Student: The starting design is a nanobody against the regulatory protein RecX from Nitrospirota, with both chains numbered sequentially.

Target: MTSSSRLKVSSPQRTSGGLVEILAEARVKRSLELTGSPAEIKTAAIRLLSYRARSRKELAEKLQLKGFDRRQIEEVIKLLETAGLINDRALAADLLRYAVERKSLGAKGIRMFLAGRGIDRELIDKTMAGHSPESEENAALGFAEKKLRTLKKYPPDVVKRKLWGMLQRRGFSSGVIHKTISSVL

Starting nanobody: QVQLVESGGGLAQAGGSLRLSCAASGRTSSINLVAWFRQPPGKEREFVAAGIWRDGSTYYADSVKGRFTISRDNAKNTVYLQMNSLKPEDTAVYYCAALVSSGGGGPPGSNYWGQGTQVTVSS

Structure prediction before any mutation:
Amino acid sequence: MTSSSRLKVSSPQRTSGGLVEILAEARVKRSLELTGSPAEIKTAAIRLLSYRARSRKELAEKLQLKGFDRRQIEEVIKLLETAGLINDRALAADLLRYAVERKSLGAKGIRMFLAGRGIDRELIDKTMAGHSPESEENAALGFAEKKLRTLKKYPPDVVKRKLWGMLQRRGFSSGVIHKTISSVL
Amino acid sequence: QVQLVESGGGLAQAGGSLRLSCAASGRTSSINLVAWFRQPPGKEREFVAAGIWRDGSTYYADSVKGRFTISRDNAKNTVYLQMNSLKPEDTAVYYCAALVSSGGGGPPGSNYWGQGTQVTVSS
């Protein structure tokens, strides 16, 4: 009675099948797949940072797309953080300030903006801790008053619907949108 | 605010040398690095060299390594690019840029840029 099926380990050996030869070939192949030394990774990172400040995550992702080794990327990023060239806390604070002052975003919109720049969830939460409901209400009101100048050509029900959509896309909460529309219409 | 002004561009012969200057003013204590970029005619802006403000380490594009040297005069808040063994392909507008800490007035992560200085290398 022959066995039904045997699982075959398909790991053909080129020569004597020595484990040392297999490991040496794997090590050589791994070395050939690496695209740069730590110095090359650091130079690429500085080039990317020279265009603009970047979060740790954004920089790591761009370096991975260039084909650099993940472990070496992490080592370089740690050195750059220690040197102050990457500072996600400072970047997050700057992004919040810009989002509030220049983009008129609601709280959800601000969170998406920070996340899109690679700020992690925990740091977004810490950064947003100082962002008040009053600040969100003031931003919504300011945006709405500005847009009403161009929207008054429409019937009132159209104005309400358009303004609601604009505020919603900017990440304002429904409660803030209701209050804002009630205040300006 | 940080303001950057380049100078020292001009006409050179192939094999010659030029020294560019990037004078920084304003809140220069916030500078983390200064970099040189160049834009050849009809091409995109490309990285040339960078100097880290705190520790003075330097980085170069492969095309200029060994020929160009970035340096800094802390007393004058000025970064230099010494360009030796110039080639016609080094012809470009050269810009300096500064990466600063947060607290600037512009879009987040924006670097400050100078106006550029023309370098022309004839054969």
């Amino acid at each position: 009675m022959t066995s039904s099926s045997r699982l075959k380990v398909s790991s053909p050996q080129r020569t004597s099948g020595g484990l040392v030869e297999i490991l040496a070939e794997a090590r050589v192949k791994r070395s050939l797949e690496l695209t740069g030394s730590p110095a090359e990774i650091k130079t690429a990172a500085i080039r990317l940072l020279s265009y603009r400040a970047r979060s740790r995550k954004e920089l790591a992702e761009k370096l991975q797309l260039k084909g650099f080794d993940r472990r070496q990327i992490e080592e370089v990023i740690k050195l750059l953080e220690t040197a102050g060239l990457i500072n996600d806390r400072a970047l997050a604070a700057d992004l919040l300030r810009y989002a509030v002052e220049r983009k008129s975003l609601g709280a959800k919109g601000i969170r998406m903006f920070l996340a899109g720049r690679g700020i992690d969830r925990e740091l977004i939460d810490k950064t947003m801790a100082g962002h008040s409901p009053e600040s969100e209400e003031n931003a919504a009101l300011g945006f709405a008053e500005k847009k009403l100048r161009t929207l008054k050509k429409y019937p009132p029900d159209v104005v309400k619907r358009k303004l609601w959509g604009m505020l919603q896309r900017r990440g304002f909460s429904s409660g803030v949108i209701h209050k804002t529309i009630s205040s300006v219409l | 605010q940080v303001q950057l002004v380049e100078s020292g561009g001009g006409l050179a012969q192939a094999g010659g040398s030029l020294r560019l200057s990037c004078a920084a003013s304003g809140r220069t204590s916030s500078i983390n690095l200064v970099a040189w970029f160049r834009q050849p005619p009809g091409k995109e802006r490309e990285f040339v060299a960078a100097g880290i403000w705190r520790d003075g380490s330097t980085y170069y594009a492969d095309s200029v390594k060994g020929r160009f040297t970035i340096s800094r005069d802390n007393a004058k808040n000025t970064v230099y690019l010494q360009m030796n063994s110039l080639k016609p392909e080094d012809t470009a507008v050269y810009y300096c840029a500064a990466l600063v800490s947060s607290g600037g007035g512009g879009p987040p992560g924006s670097n400050y840029w100078g106006q550029g200085t023309q370098v022309t290398v004839s054969s």

How does it sit?

Tutor: All structures and outcomes here are computed predictions, so real binding may differ. The binder's Leu33, Phe37, Phe47 and Tyr59 cover the target helix spanning Lys42 to Tyr51, while its Asn32 and Ile52 lean on target Leu85. In CDR3, Gly109 and Asn111 hydrogen-bond to the backbone around that helix's end, and Pro107 and Pro108 rest against target Tyr98.

Student: The first step combines Leu33→Val, Gly104→Trp and Pro108→His. Is this variant predicted to bind less well than the start?

Tutor: Yes, far less well, with no reliable docking. Binder Leu33 originally touches target Ile46, Ser50 and Leu85, and Pro108 meets target Asp94, Leu95 and Tyr98, while Gly104 has no steady partner. Disturbing two nonpolar contact patches together may be too much. The starting design stays.

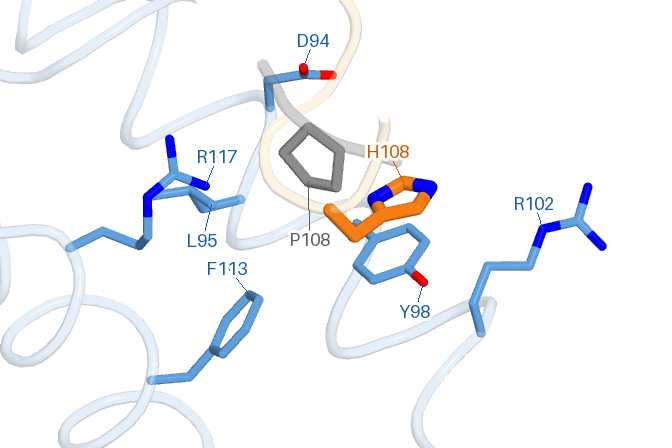
Pro108→His laid onto the earlier pose near target Asp94, Leu95 and Tyr98, with the old side chain gray, the new one orange and target residues blue. Only one of the repeated predictions is pictured each time, with dashes for its possible hydrogen bonds; the description keeps to bonds found in a majority of the models.

Student: What is the expected outcome of Leu33→Lys, Ile52→Leu and Arg54→Asn?

Tutor: Likely much impaired, and again no convincing complex forms. Binder Leu33 and Ile52 share target Leu85, whereas Arg54 only grazes target Thr82 and Ala83. Burying lysine's charge there could be costly, though the edits cannot be separated.

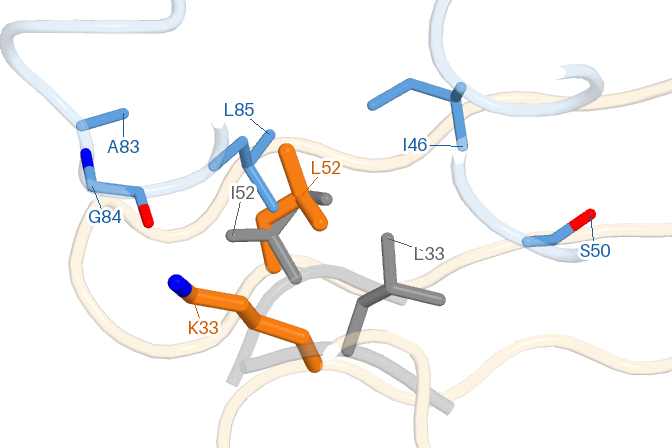
Leu33→Lys and Ile52→Leu near target Ile46, Ser50 and Leu85.

Student: Does Gly106→Pro make the modelled association less stable?

Tutor: No, more stable, making this the best design so far. Neither residue steadily touches the target, so proline may help by stiffening CDR3. Elsewhere, binder Asn111 gains contact with target Arg52 and Trp113 with target Tyr51, while Ile52 leaves target Leu85.

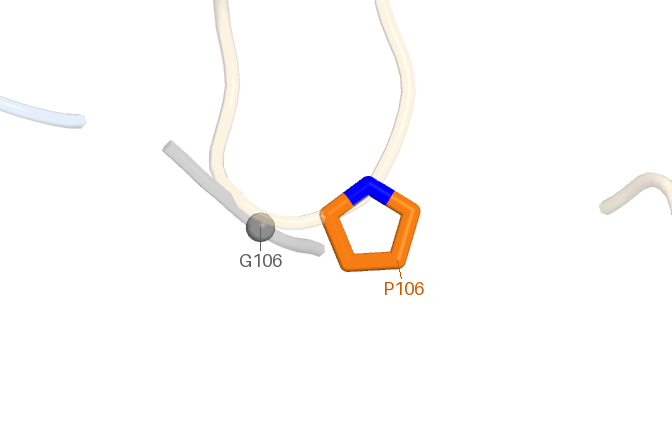
Gly106→Pro, with no target residue close enough to be drawn.

Student: With Gly104→His, Gly109→Tyr and Asn111→Val, is predicted binding weaker than for the best design so far?

Tutor: Yes, far weaker, with no dependable placement. Beforehand, binder Gly104 bonds through its backbone to target Asp94, Gly109 skims the surface, and Asn111 bonds to the backbone of target Leu49, Ser50 and Ala53. The replacements may crowd this closely fitted loop.

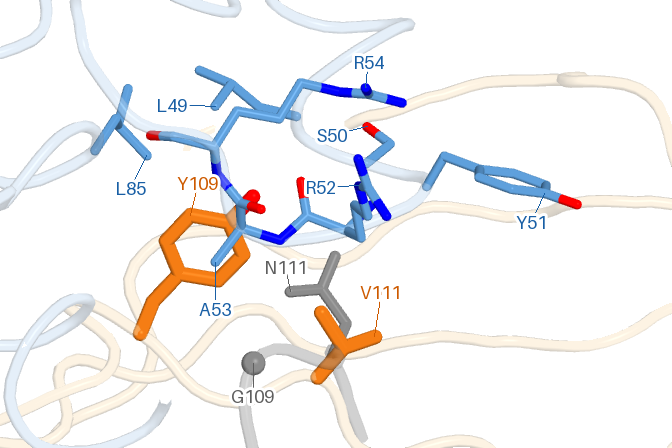
Gly109→Tyr and Asn111→Val laid onto the earlier pose near target Leu49 to Arg54.

Student: What should we expect from Asn32→Ile, Ser110→Asp and Asn111→Ala?

Tutor: Likely improved binding, so all three carry forward. Binder Ile32 gives up asparagine's hydrogen bond to target Gly84 but keeps Leu85, a suitably nonpolar partner. Asp110 brushes target Tyr51 and Arg52, where serine had no steady contact. Ala111 trades asparagine's bonds for a backbone-to-backbone bond with target Tyr51, perhaps because a small residue lets the chains approach. Credit belongs to the set.

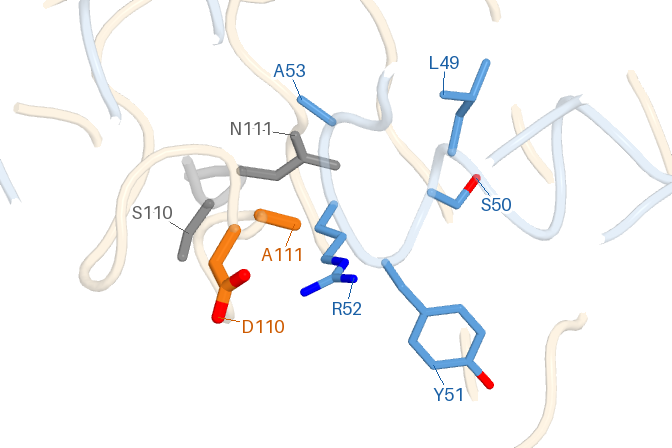
Asn111→Ala and Ser110→Asp beside target Ser50, Tyr51 and Arg52.

Student: Do Arg54→Ser and Leu99→Arg destabilize the predicted complex?

Tutor: No, it becomes more stable, and this is now the best design so far. Binder Ser54 loses arginine's bond to the backbone of target Ala83. Arg99 keeps leucine's contacts with target Arg52 and Ala53, adds Ser50, and hydrogen-bonds to the backbone of Leu49. Arginine plausibly suits the exposed carbonyls at a helix end, although neither edit is tested alone.

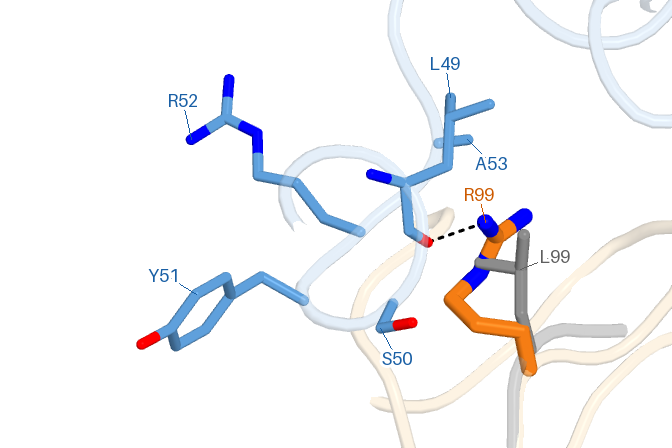
Leu99→Arg against target Leu49 to Ala53.

Student: Is the Arg99→Trp, Pro108→Ile variant expected to bind less well?

Tutor: Yes, far less well, and its position on the target is uncertain. The edits remove the arginine that bonds to target Leu49 and the proline resting on target Asp94 and Tyr98. Either loss could unsettle CDR3.

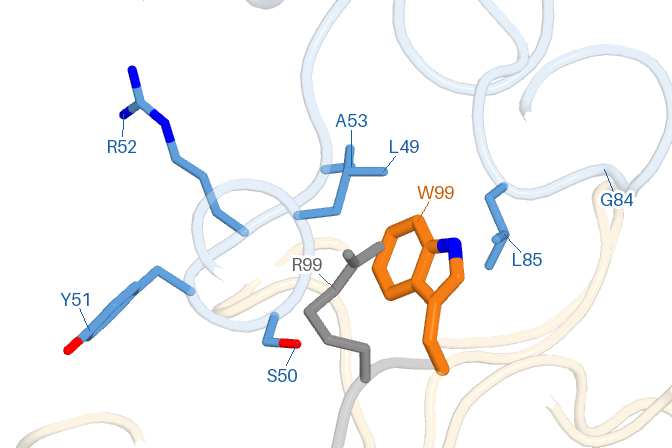
Arg99→Trp near target Leu49 to Ala53 and Leu85.

Student: What is the prediction for Ser54→Ile, Tyr59→Leu and Gly109→Tyr?

Tutor: Likely impaired, so they are dropped. Binder Ile54 sits more firmly on target Ala83, and Leu59 retains tyrosine's partners, target Lys42, Thr43 and Ile46. Tyr109 keeps its backbone bond to target Ala53 and adds Asp94, Leu95 and Tyr98, though binder Pro108 loses Asp94. These mostly richer contacts do not explain the decline.

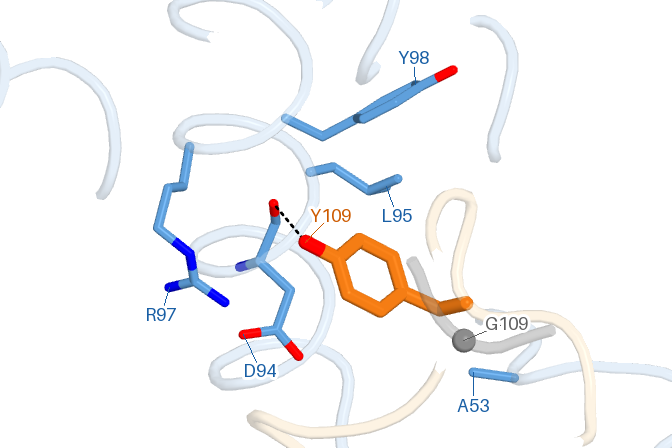
Gly109→Tyr among target Ala53, Asp94, Leu95 and Tyr98.

Student: Do Ala50→Thr and Pro107→Leu make the computed association less stable?

Tutor: No, stability is about the same, and the best design so far stays. Binder Thr50 presses on target Ile46 and hydrogen-bonds to target Ser50, both of which alanine only grazes. Leu107 meets target Tyr98 as proline does, but binder Ile32 loses target Leu85. Gains and losses may cancel.

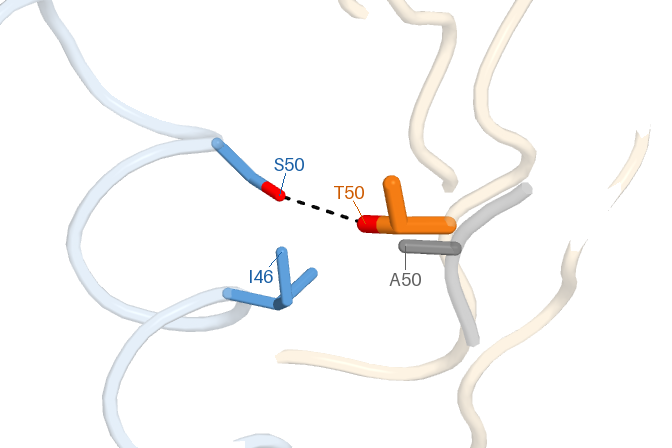
Ala50→Thr beside target Ile46 and Ser50.

Student: Would Tyr59→Ala with Ala111→Val be predicted to bind less well?

Tutor: Yes, less well. Binder Ala59 keeps target Thr43 and Ile46 but loses Lys42, which instead pairs with binder Asp55 and Ser57. Val111 loses the backbone bond to target Tyr51, and binder Trp113 slips off that residue too. Branched valine may hold the chains apart, though the lost tyrosine could also matter.

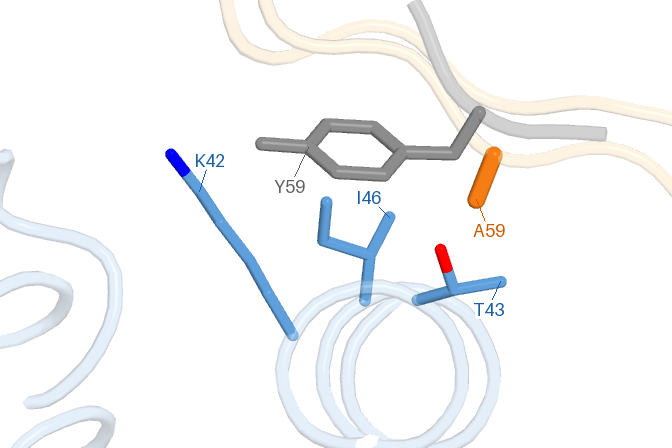
Tyr59→Ala facing target Lys42, Thr43 and Ile46.

Student: What outcome is expected for Ser54→Ala, Arg99→Phe and Asp110→Glu?

Tutor: Likely much impaired. Binder Ala54 loses serine's faint contact with target Ala83, and Glu110 skims the same residues as aspartate. Phe99 still lies against target Leu49, Arg52 and Ala53, but its ring cannot supply arginine's hydrogen bond. That is my main suspect, though unproven.

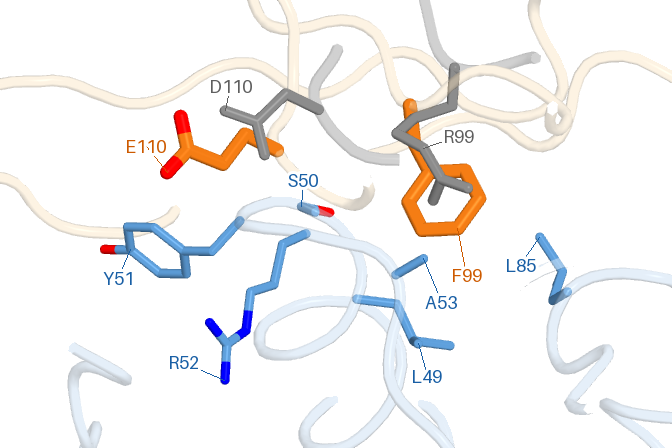
Arg99→Phe and Asp110→Glu near target Leu49 to Ala53.

Student: Is the modelled association less stable with Ile52→Leu, Tyr59→Lys and Arg99→Ser?

Tutor: Yes, far less stable, with no trustworthy arrangement. Binder Ile52 previously spans target Ile46 and Leu85. Lysine replaces the tyrosine beside target Lys42, risking charge repulsion, and serine is probably too short for Arg99's bond to target Leu49.

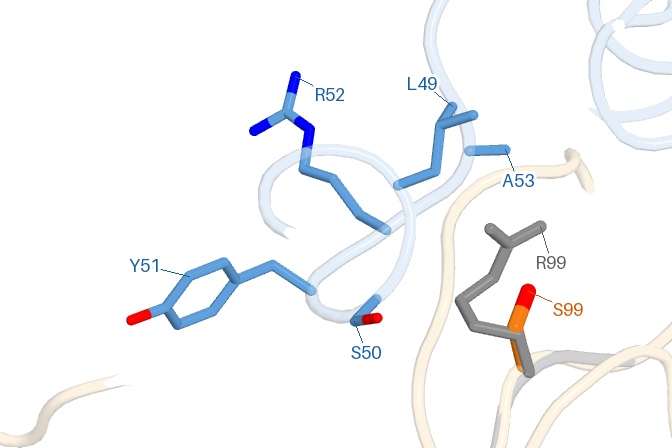
Arg99→Ser laid onto the earlier pose near target Leu49 to Ala53.

Student: Does the variant with Ser54→Arg, Arg99→Tyr and Ala111→Tyr bind less well in the prediction?

Tutor: Yes, far less well. Binder Arg54 finds no steady partner, and Tyr99 turns from the helix end to target Leu85. Tyr111 takes over bonding to target Leu49 but loses the backbone link to Tyr51, while binder Gly103 loses its bond to target Asp94. The rings seem to rearrange CDR3's grip.

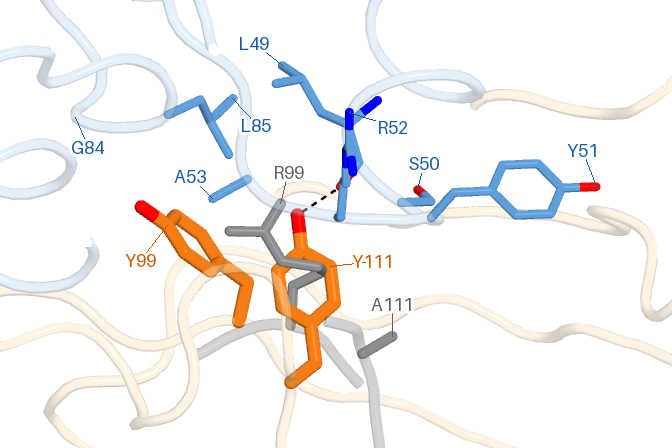
Arg99→Tyr and Ala111→Tyr near target Leu49 to Ala53 and Leu85.

Student: What is the expected effect of Ile52→Gly?

Tutor: Binding is likely comparable, so the best design so far stays. Glycine gives up isoleucine's contacts with target Ile46 and Leu85, while binder Leu33 picks up Ile46. This side chain appears dispensable, perhaps because its neighbour compensates.

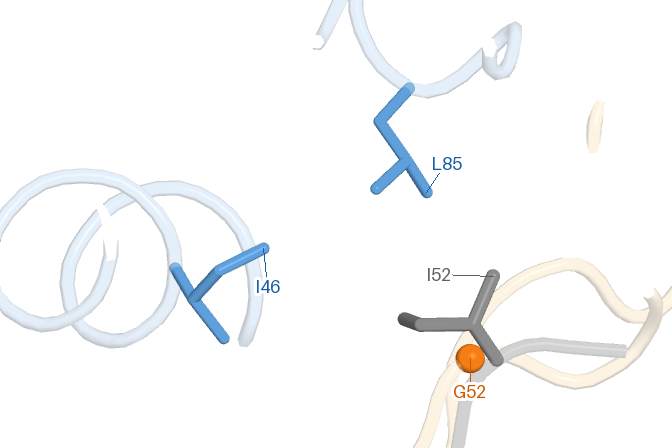
Ile52→Gly beside target Ile46 and Leu85.

Student: Does Ala111→Phe make the predicted association less stable?

Tutor: Yes, far less stable. The ring contacts target Ser50 and Arg52, but alanine's backbone bond to Tyr51 disappears, and binder Phe47 engages Tyr51 instead. Binder Leu33 and Arg99 lose target Ser50, and Gly103 loses target Asp94. This single edit suggests that bulk here displaces the surrounding interface.

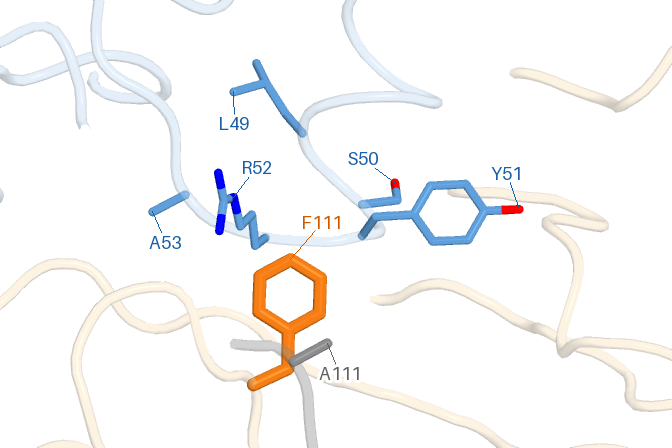
Ala111→Phe against target Ser50, Tyr51 and Arg52.

Student: Which design is best overall, and what does this target want?

Tutor: The design carrying Asn32→Ile, Arg54→Ser, Leu99→Arg, Gly106→Pro, Ser110→Asp and Asn111→Ala is predicted to bind far better than the start, with a confidently modelled interface.

Final nanobody: QVQLVESGGGLAQAGGSLRLSCAASGRTSSIILVAWFRQPPGKEREFVAAGIWSDGSTYYADSVKGRFTISRDNAKNTVYLQMNSLKPEDTAVYYCAARVSSGGGPPPGDAYWGQGTQVTVSS

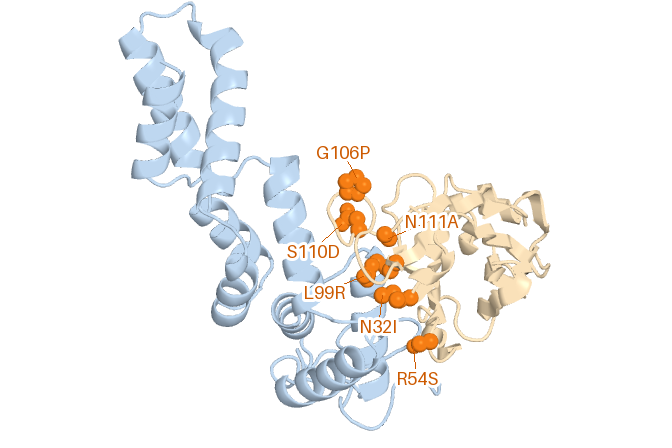
The whole final complex, with the target pale blue, the binder pale orange and side chains that differ from the start as orange spheres.

Tutor: The predictions favor a close fit around target Leu49 to Ala53. That means a long hydrogen-bond donor, arginine, at binder position 99, a small residue at 111, and backbone bonds from binder Gly109 and Ala111. Proline at 106 helps, apparently by shaping the loop.

Around this core, the favored design uses nonpolar and aromatic side chains. Binder Ile32 meets target Leu85, while Leu33, Phe37, Phe47, Tyr59 and Trp113 cover the target helix from Lys42 to Tyr51. Pro107 and Pro108 rest on target Tyr98, and Gly103 bonds to target Asp94. Binder positions 50, 52 and 107 show some tolerance.

Avoid bulk at 111, the clearest warning. Be wary of replacing Arg99, Leu33, Tyr59 or Pro108, or of enlarging Gly104 or Gly109, though that evidence comes only from combined edits. Extra contacts alone do not ensure better predicted binding.